# Paired substitutions in an antibody Fv modelled against a Prochlorococcus DUF2470 protein

The target was a DUF2470 domain-containing protein from Prochlorococcus, possibly represented here by a single domain. Its site combined helical surfaces, a strand and neighbouring loops, mixing aromatic side chains with several aspartates.

Target sequence: MNNDHKDTLKSFASFYGDLSNPINVKMISITPKLMKLEVDGENLDIYFDHTLIDSKDAHKTLVDMANSLSSSN

Starting Fv: VH: EVQLQQSGPDLVKPGASVKISCKTSGYTSNYGAMHWVKQSHGKSLEWIGGISFLSGRISYNQKFKDKATMTVDKSSSTGYMELRSLTSEDSAVYYCTRLPQRMTKPNLAAYWGQGTLVTVSS VL: DIQMTQTTSSLSASLGDRVTITCSASQGIDNELNWYQQKPDGTVKLLIYYASNLQSGVPSRFSGSGSGTDYSLTISNLEPEDIATYYCQQSYTDLWTFGGGTKLEIK

Predicted structure:
């Protein structure tokens, strides 16, 4: 479970964050507008495509973002 | 590079409907939103609404809630906006826009289509 | 709704001039203010995002500043291709609103 989140966060940093080789990625916080990651000791903000309204919306949005990446060959 | 190609122009009669397409090329994610903007002749830009390609989540400007219907086709990276019950007030140029492909920027209209002229005449 | 006001609707300037276009919001928007250029042929492109960040490919003679409710776009060393209408837009809320536009003409 936690390992799946770790691989997902690397993919978020790489694809949505435009980083070429993220190794150590962890989530610092989520706001209505963005998630803040720490990537190899540096902060990275990744914006959502809308303003989150509650925790259900946050969860669904993160799942949607992950599913978008897993559709690649 | 990302490009947005719109259909049209359209010449239509009052009371009819028109459906404008906006095809995105060079956009590599199914995540993100397409937004639509109206510009009447000689007037400012007016936001109509936005739709997510992946989730189908929709936000409308209340002014357009009963006028416009937005849809997307993820497989072709094409968004659509249908305008119904057309009147002369709907004559305008309509733009599609998309958010930044890399989400390191705030939500904004990073890419713009060329615009679609809709003319409603009797 | 957040109202965006550009009090100057039209502005004339000479080549080489420094031009400043202003925009005010009806409430604080935390620098979530963007500037767009619309050429006479209708082509629209992003110039400045988050009040002061220059979009890739935009000439460095364009700059943005401001905070809170008051923002500005500056064009230094005006060139012929800068003939356009300039719009501010807030993205602080999901209900985007645009300013009325400032049409820039070269005299």
């Amino acid at each position: 479970m936690n390992n799946d989140h770790k691989d997902t966060l690397k993919s978020f940093a790489s694809f949505y964050g435009d980083l070429s080789n993220p190794i150590n990625v962890k989530m610092i916080s989520i706001t209505p507008k963005l998630m803040k990651l720490e990537v190899d000791g540096e902060n990275l903000d990744i914006y959502f495509d809308h303003t989150l309204i509650d925790s259900k919306d946050a969860h669904k949005t993160l799942v949607d973002m992950a599913n978008s990446l897993s559709s690649s060959n | 590079e990302v490009q947005l190609q719109q259909s049209g122009p359209d010449l239509v009669k009052p009371g009819a409907s028109v459906k404008i397409s906006c095809k995105t090329s060079g956009y590599t994610s199914n995540y993100g939103a397409m937004h639509w903007v109206k510009q009447s002749h000689g007037k400012s830009l007016e936001w109509i609404g936005g739709i997510s390609f992946l989730s189908g989540r929709i936000s409308y400007n209340q002014k357009f809630k009963d006028k416009a219907t937005m849809t997307v086709d993820k497989s072709s990276s094409t968004g659509y906006m249908e305008l119904r019950s057309l009147t002369s007030e709907d004559s305008a140029v309509y733009y599609c826009t998309r958010l930044p492909q890399r989400m390191t920027k705030p939500n904004l209209a990073a890419y713009w289509g060329q615009g679609t002229l809709v003319t409603v005449s009797s | 709704d957040i109202q965006m006001t550009q009090t100057t609707s039209s502005l004339s300037a000479s080549l080489g001039d420094r031009v400043t276009i202003t925009c005010s919001a009806s409430q604080g928007i935390d620098n979530e203010l963007n500037w767009y250029q619309q050429k006479p042929d209708g082509t629209v492109k992003l110039l400045i995002y988050y009040a002061s960040n220059l979009q890739s490919g935009v000439p460095s003679r364009f700059s943005g500043s401001g905070s809170g409710t008051d923002y500005s776009l500056t064009i230094s060393n005006l060139e012929p291709e800068d003939i356009a209408t300039y719009y501010c837009q807030q993205s602080y809320t999901d209900l985007w609103t645009f300013g009325g536009g400032t049409k820039l003409e070269i005299k």

The prefixes H: and L: mark the antibody's heavy and light chains, and unprefixed residues belong to the target. Numbering is sequential along each chain. All structures and binding outcomes were computed, and none was tested by experiment. Each candidate was built from and compared with the current lead, initially the starting Fv.

## 1. H:Leu54His/H:Thr104Arg

H:Leu54 in CDR-H2 rested against helical Asp64 and Ser68, and H:Thr104 in CDR-H3 against Gly17. Predicted affinity was essentially unchanged, and the pair was not kept. The histidine retained only Asp64, while the arginine hydrogen-bonded to the Gly17 backbone and reached Leu44. A small loss and a small gain may have cancelled.

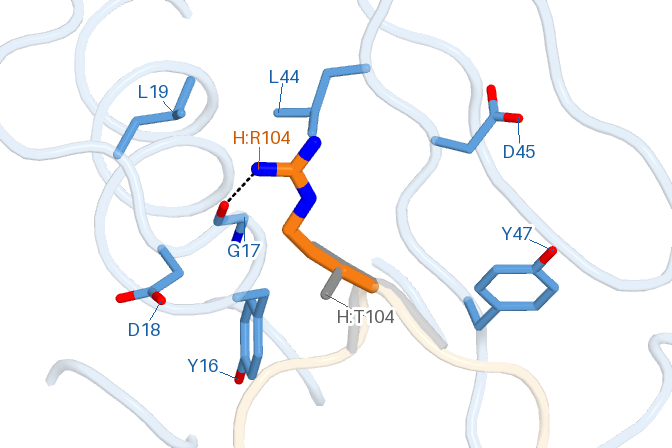
H:Thr104Arg near Gly17 and Leu44, with the old side chain gray, the new one orange and target residues blue. These views use one predicted model apiece and draw its polar contacts as dashes; the discussion ignores those that don't recur across predictions.

## 2. H:Lys105Pro/H:Leu108Ile

In CDR-H3, H:Lys105 grazed Tyr47 and H:Leu108 had no stable partner on the target. The modelled interface deteriorated. Neither replacement held a contact, and H:Tyr31 lost hydrogen bonds to Asp49 and Ser68. Proline and β-branched isoleucine both restrict the backbone, so altered loop shape was a plausible cause.

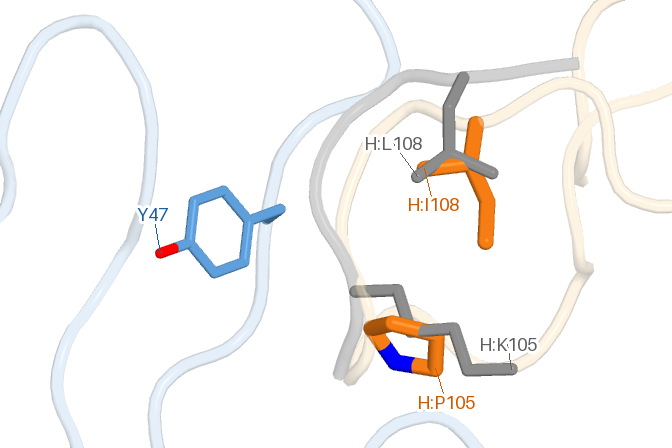
H:Lys105Pro/H:Leu108Ile shown with Tyr47.

## 3. H:Asn107Pro/L:Glu32Asp

H:Asn107 in CDR-H3 hydrogen-bonded to the Phe48 backbone and lay against Asp49, while L:Glu32 in CDR-L1 formed a salt bridge with Lys33. Computed binding stayed level, leaving the current lead in place. The proline only skimmed Tyr47, Phe48 and Asp49, and the shorter aspartate hardly reached Lys33. Neither original polar interaction appeared essential.

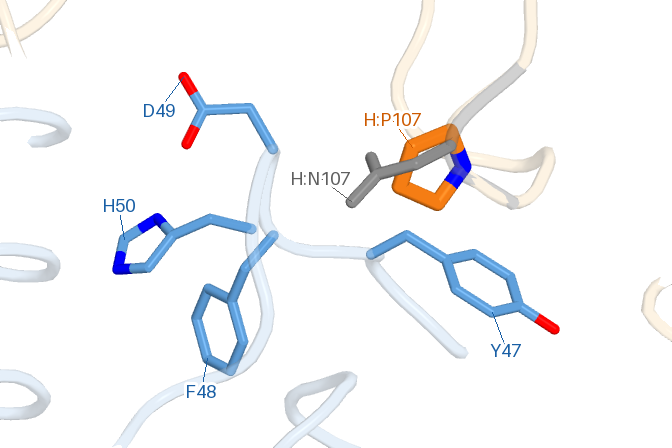
H:Asn107Pro beside Tyr47, Phe48 and Asp49.

## 4. H:Tyr31Trp/H:Pro106Leu

H:Tyr31 in CDR-H1 contacted Tyr16, Asp49, Thr61 and Met65, with hydrogen bonds to Asp49 and, through its backbone, Ser68. H:Pro106 in CDR-H3 sat on Tyr47. Predicted affinity decreased sharply. Tryptophan, which is larger and lacks the hydroxyl, lost those bonds and the Thr61 contact, whereas leucine still met Tyr47. Poor ring fit or loss of proline's rigidity could have been responsible.

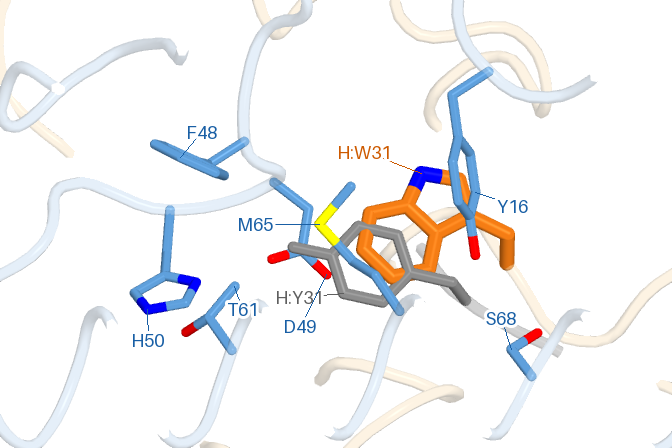
H:Tyr31Trp among Tyr16, Asp49, Thr61 and Met65.

## 5. H:Thr104Glu/L:Ser91Thr

H:Thr104 lay against Gly17, and L:Ser91 in CDR-L3 bonded to Lys33 through its backbone. Computed binding went down. The light-chain bond survived, but the glutamate left Gly17 and merely brushed Tyr47. An acid may be poorly suited to a patch flanked by Asp18 and Asp45.

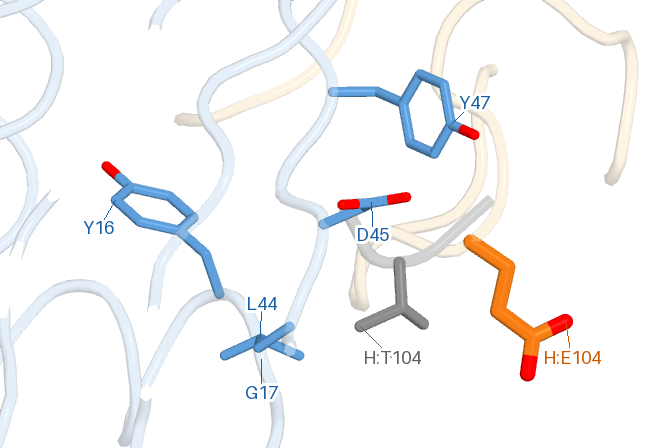
H:Thr104Glu with Gly17, Asp45 and Tyr47.

## 6. H:Ser55His/H:Pro106Met

H:Ser55 in CDR-H2 made glancing contact with Lys60 and Asp64, and H:Pro106 rested on Tyr47. This pair was expected to reduce affinity. Histidine engaged His50, Lys60 and Thr61, and methionine kept Tyr47, but H:Tyr31 lost Thr61 and two hydrogen bonds. The histidine may have crowded its neighbour, or the loop may again have missed its proline.

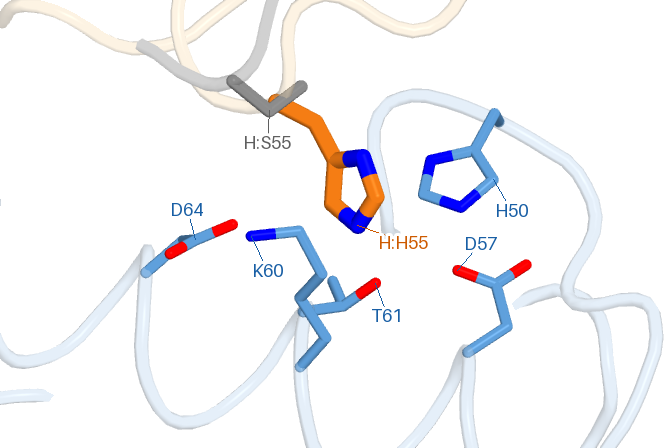
H:Ser55His next to His50, Lys60 and Thr61.

## 7. H:Ser29Trp/H:Asn107Ala

H:Ser29 in CDR-H1 touched Phe15 and hydrogen-bonded to Ser68, while H:Asn107 bonded to the Phe48 backbone and contacted Asp49. The modelled interface improved, and this candidate became the current lead. Tryptophan lay on Phe15 and alanine on Asp49. Both original hydrogen bonds disappeared, as did those from H:Tyr31 to Asp49, but H:Met103 gained Ile46 and Met65, and H:Leu54 also reached Met65. Better nonpolar packing probably outweighed the polar losses, although neither substitution could be credited alone.

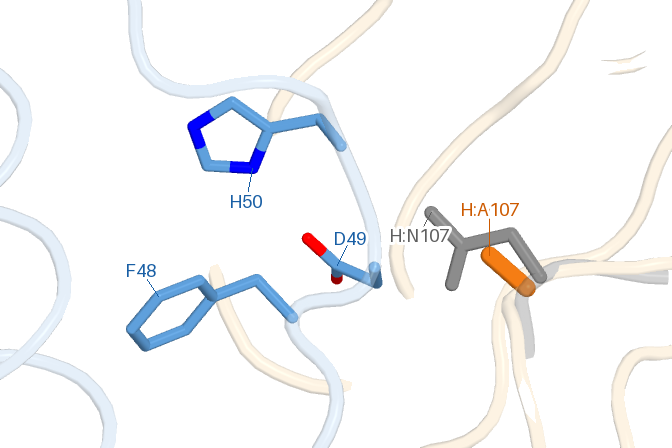
H:Asn107Ala beside Phe48 and Asp49.

## 8. H:Arg102Lys/H:Thr104Val

H:Arg102 in CDR-H3 formed a salt bridge with Asp18 and a hydrogen bond to the Phe15 backbone, and H:Thr104 contacted Gly17. Predicted affinity decreased. Lysine still touched Asp18 but made neither polar interaction, while valine kept Gly17. Those losses, or removal of the threonine hydroxyl, might have accounted for the decline.

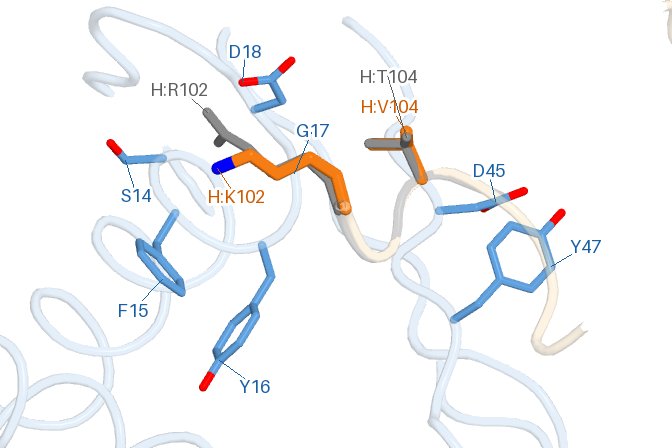
H:Arg102Lys/H:Thr104Val near Phe15, Gly17 and Asp18.

## 9. H:Leu54Phe/H:Thr104Glu

H:Leu54 now fitted against Tyr16, Asp64 and Met65, with H:Thr104 still on Gly17. The modelled interface deteriorated. Phenylalanine exchanged Tyr16 and Met65 for polar Asn67 and Ser68, the glutamate made only marginal contacts, and H:Met103 lost Ile46 and Met65. The nonpolar packing of candidate 7 thus seemed partly undone, despite restored bonds between H:Tyr31 and Asp49.

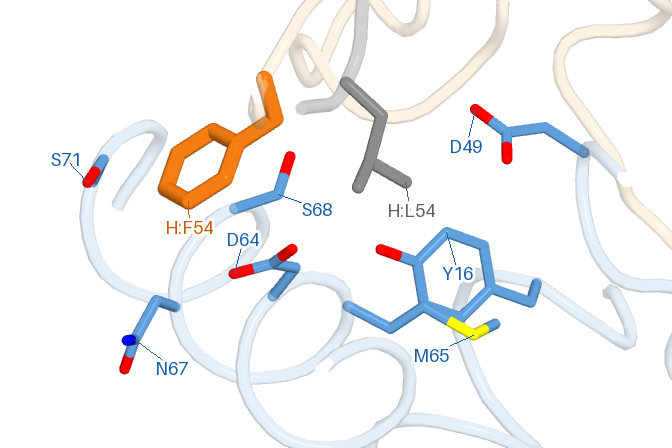
H:Leu54Phe with Asp64, Met65, Asn67 and Ser68.

## 10. H:Arg102Glu/L:Thr93Ala

H:Arg102 still bonded to Asp18 and Phe15, and L:Thr93 in CDR-L3 only skirted Lys33. Computed binding went up, and the pair was carried forward in the new current lead. The glutamate had no lasting contact, and the alanine just brushed Thr51. Elsewhere, H:Arg57 gained a salt bridge with Asp57 and L:Tyr92 a backbone hydrogen bond to Thr51, while H:Met103 lost its backbone bond to Tyr16.

The local contacts did not explain the gain, which may have reflected the Fv settling differently. The Asp18 salt bridge was evidently dispensable, making its loss a weaker explanation for candidate 8.

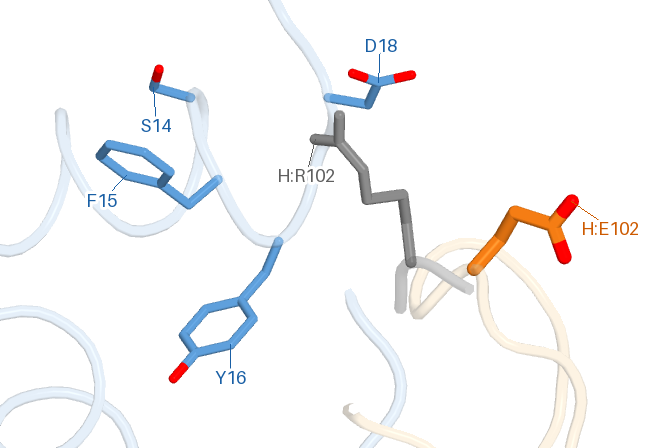
H:Arg102Glu shown with Phe15 and Asp18.

## 11. H:Pro106Gly/H:Ala107Arg

H:Pro106 rested on Tyr47 and H:Ala107 on Asp49. These substitutions were expected to reduce affinity substantially. Glycine almost lost Tyr47. Arginine hydrogen-bonded to Thr51 and the His50 backbone, but brought positive charge close to Lys33, and H:Glu102 approached the like-charged Asp18. Repulsion and a more flexible loop probably outweighed the added bonds.

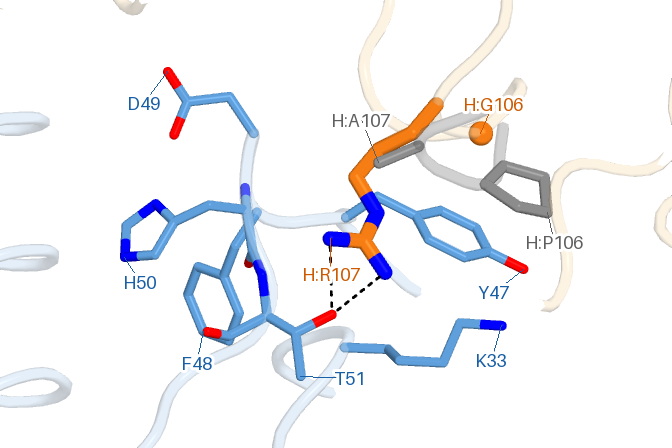
H:Pro106Gly/H:Ala107Arg near Lys33, Tyr47, His50 and Thr51.

## 12. H:Ser52Thr/H:Thr104Ile

H:Ser52 in CDR-H2 hydrogen-bonded to Asp49, and H:Thr104 touched Gly17. Computed binding went down steeply. The new threonine met Asp49 without bonding to it, isoleucine had no stable contact, and H:Ala107 lost Asp49. The added methyl at position 52 may have misaligned the hydroxyl, while position 104 again seemed ill suited to a purely nonpolar residue.

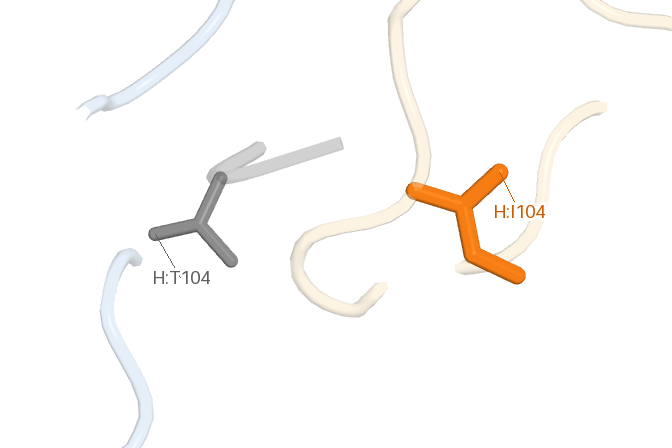
H:Thr104Ile, with the previous binder overlaid on the new pose and no target residue near enough to draw.

## 13. H:Arg57Lys/L:Ser91Asp

H:Arg57 in CDR-H2 hydrogen-bonded to His50 and formed a salt bridge with Asp57, while the L:Ser91 backbone bonded to Lys33. The modelled interface deteriorated markedly. The light-chain bond persisted, but lysine kept only its packing against His50. Arginine's longer, branched group was probably needed to engage both partners, though the new aspartate could also have contributed to the drop.

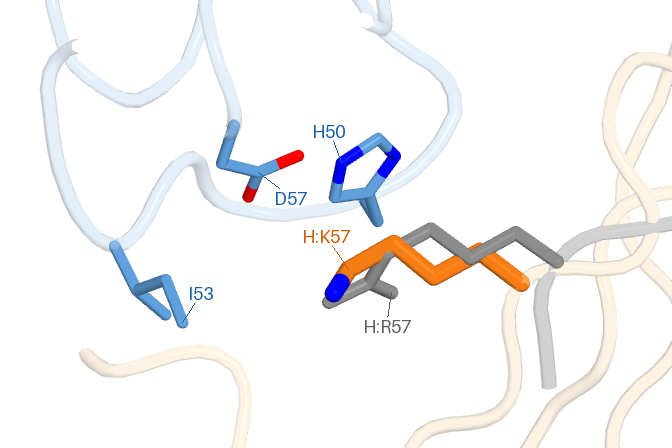
H:Arg57Lys beside His50 and Asp57.

## 14. H:Leu54Pro/H:Leu99Ser

H:Leu54 covered Tyr16, Asp64, Met65 and Ser68, and H:Leu99 in CDR-H3 lay against Asp49. Predicted affinity decreased greatly. The Fv shifted on the target, with proline scarcely touching Ser68 and serine holding no contact. Shrinking both leucines likely removed support that had positioned the antibody.

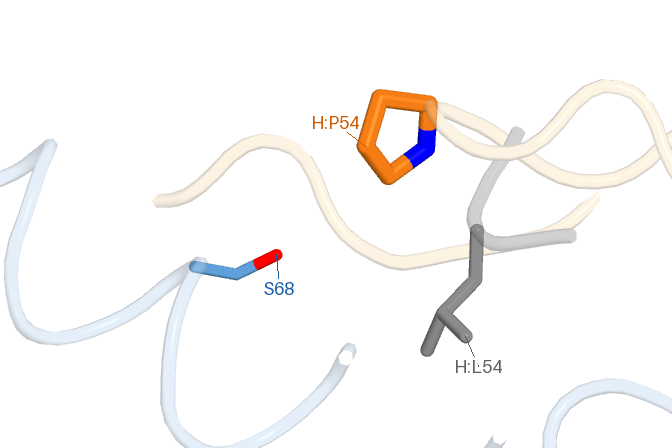
H:Leu54Pro near Ser68, with the previous binder overlaid on the new pose.

## 15. H:Ser55Lys/L:Ser91Thr

H:Ser55 sat against Asp64, and L:Ser91 made its backbone bond to Lys33. A large decrease in predicted affinity followed. Threonine preserved the bond. Lysine formed a salt bridge with Asp64 but came close to Lys60, and H:Leu54 lost Tyr16, Met65 and Ser68. Repulsion and disrupted packing may have cost more than the bridge supplied, although L:Ser91Thr had also accompanied the decline in candidate 5.

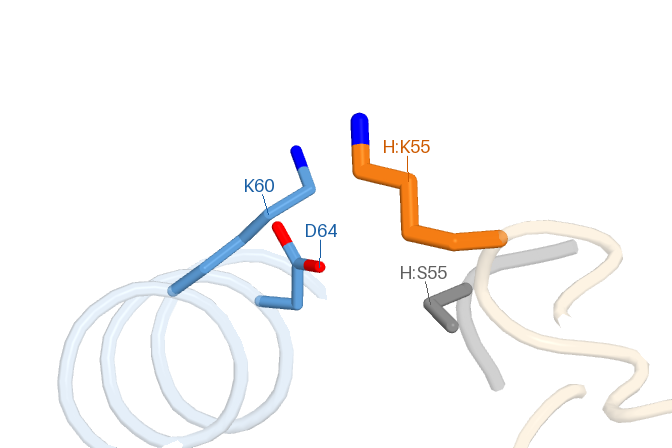
H:Ser55Lys with Lys60 and Asp64.

## Final design and target preferences

Candidate 10 was the best design overall, carrying H:Ser29Trp/H:Arg102Glu/H:Asn107Ala/L:Thr93Ala. It was expected to enhance affinity over the starting Fv, and its interface was predicted with moderate confidence.

Final Fv: VH: EVQLQQSGPDLVKPGASVKISCKTSGYTWNYGAMHWVKQSHGKSLEWIGGISFLSGRISYNQKFKDKATMTVDKSSSTGYMELRSLTSEDSAVYYCTRLPQEMTKPALAAYWGQGTLVTVSS VL: DIQMTQTTSSLSASLGDRVTITCSASQGIDNELNWYQQKPDGTVKLLIYYASNLQSGVPSRFSGSGSGTDYSLTISNLEPEDIATYYCQQSYADLWTFGGGTKLEIK

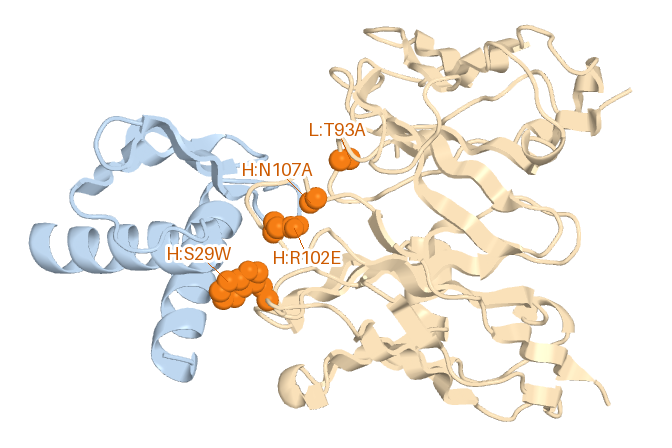
The final complex, with the target pale blue, the binder pale orange and side chains that differ from the start as orange spheres.

Because substitutions came in pairs, preferences at single positions remained inferences. The predictions favored a nonpolar centre, with H:Leu54 on Tyr16 and Met65, H:Tyr31 on Tyr16, and H:Met103 on Tyr16 and Ile46, its backbone bonded to Tyr47. H:Pro106 suited Tyr47, and every candidate replacing it fared worse. Asp49 was best met by the small hydroxyl of H:Ser52, with H:Leu99 and compact H:Ala107 alongside.

Around this centre, the models favored H:Arg57 spanning His50 and Asp57, small H:Ser55 by Asp64, and polar, non-acidic H:Thr104 on Gly17. The backbones of L:Ser91 and L:Tyr92 held Lys33, assisted by acidic L:Glu32. Position H:29 accommodated tryptophan, which finally lay against Asp18, and H:102 needed no positive charge.

The predictions disfavored positive charge near Lys33 or Lys60, acidic or purely nonpolar residues at H:104, and replacement of L:Ser91 or the central leucines. New hydrogen bonds and salt bridges did not raise predicted affinity when they came with nearby like charges or displaced packing.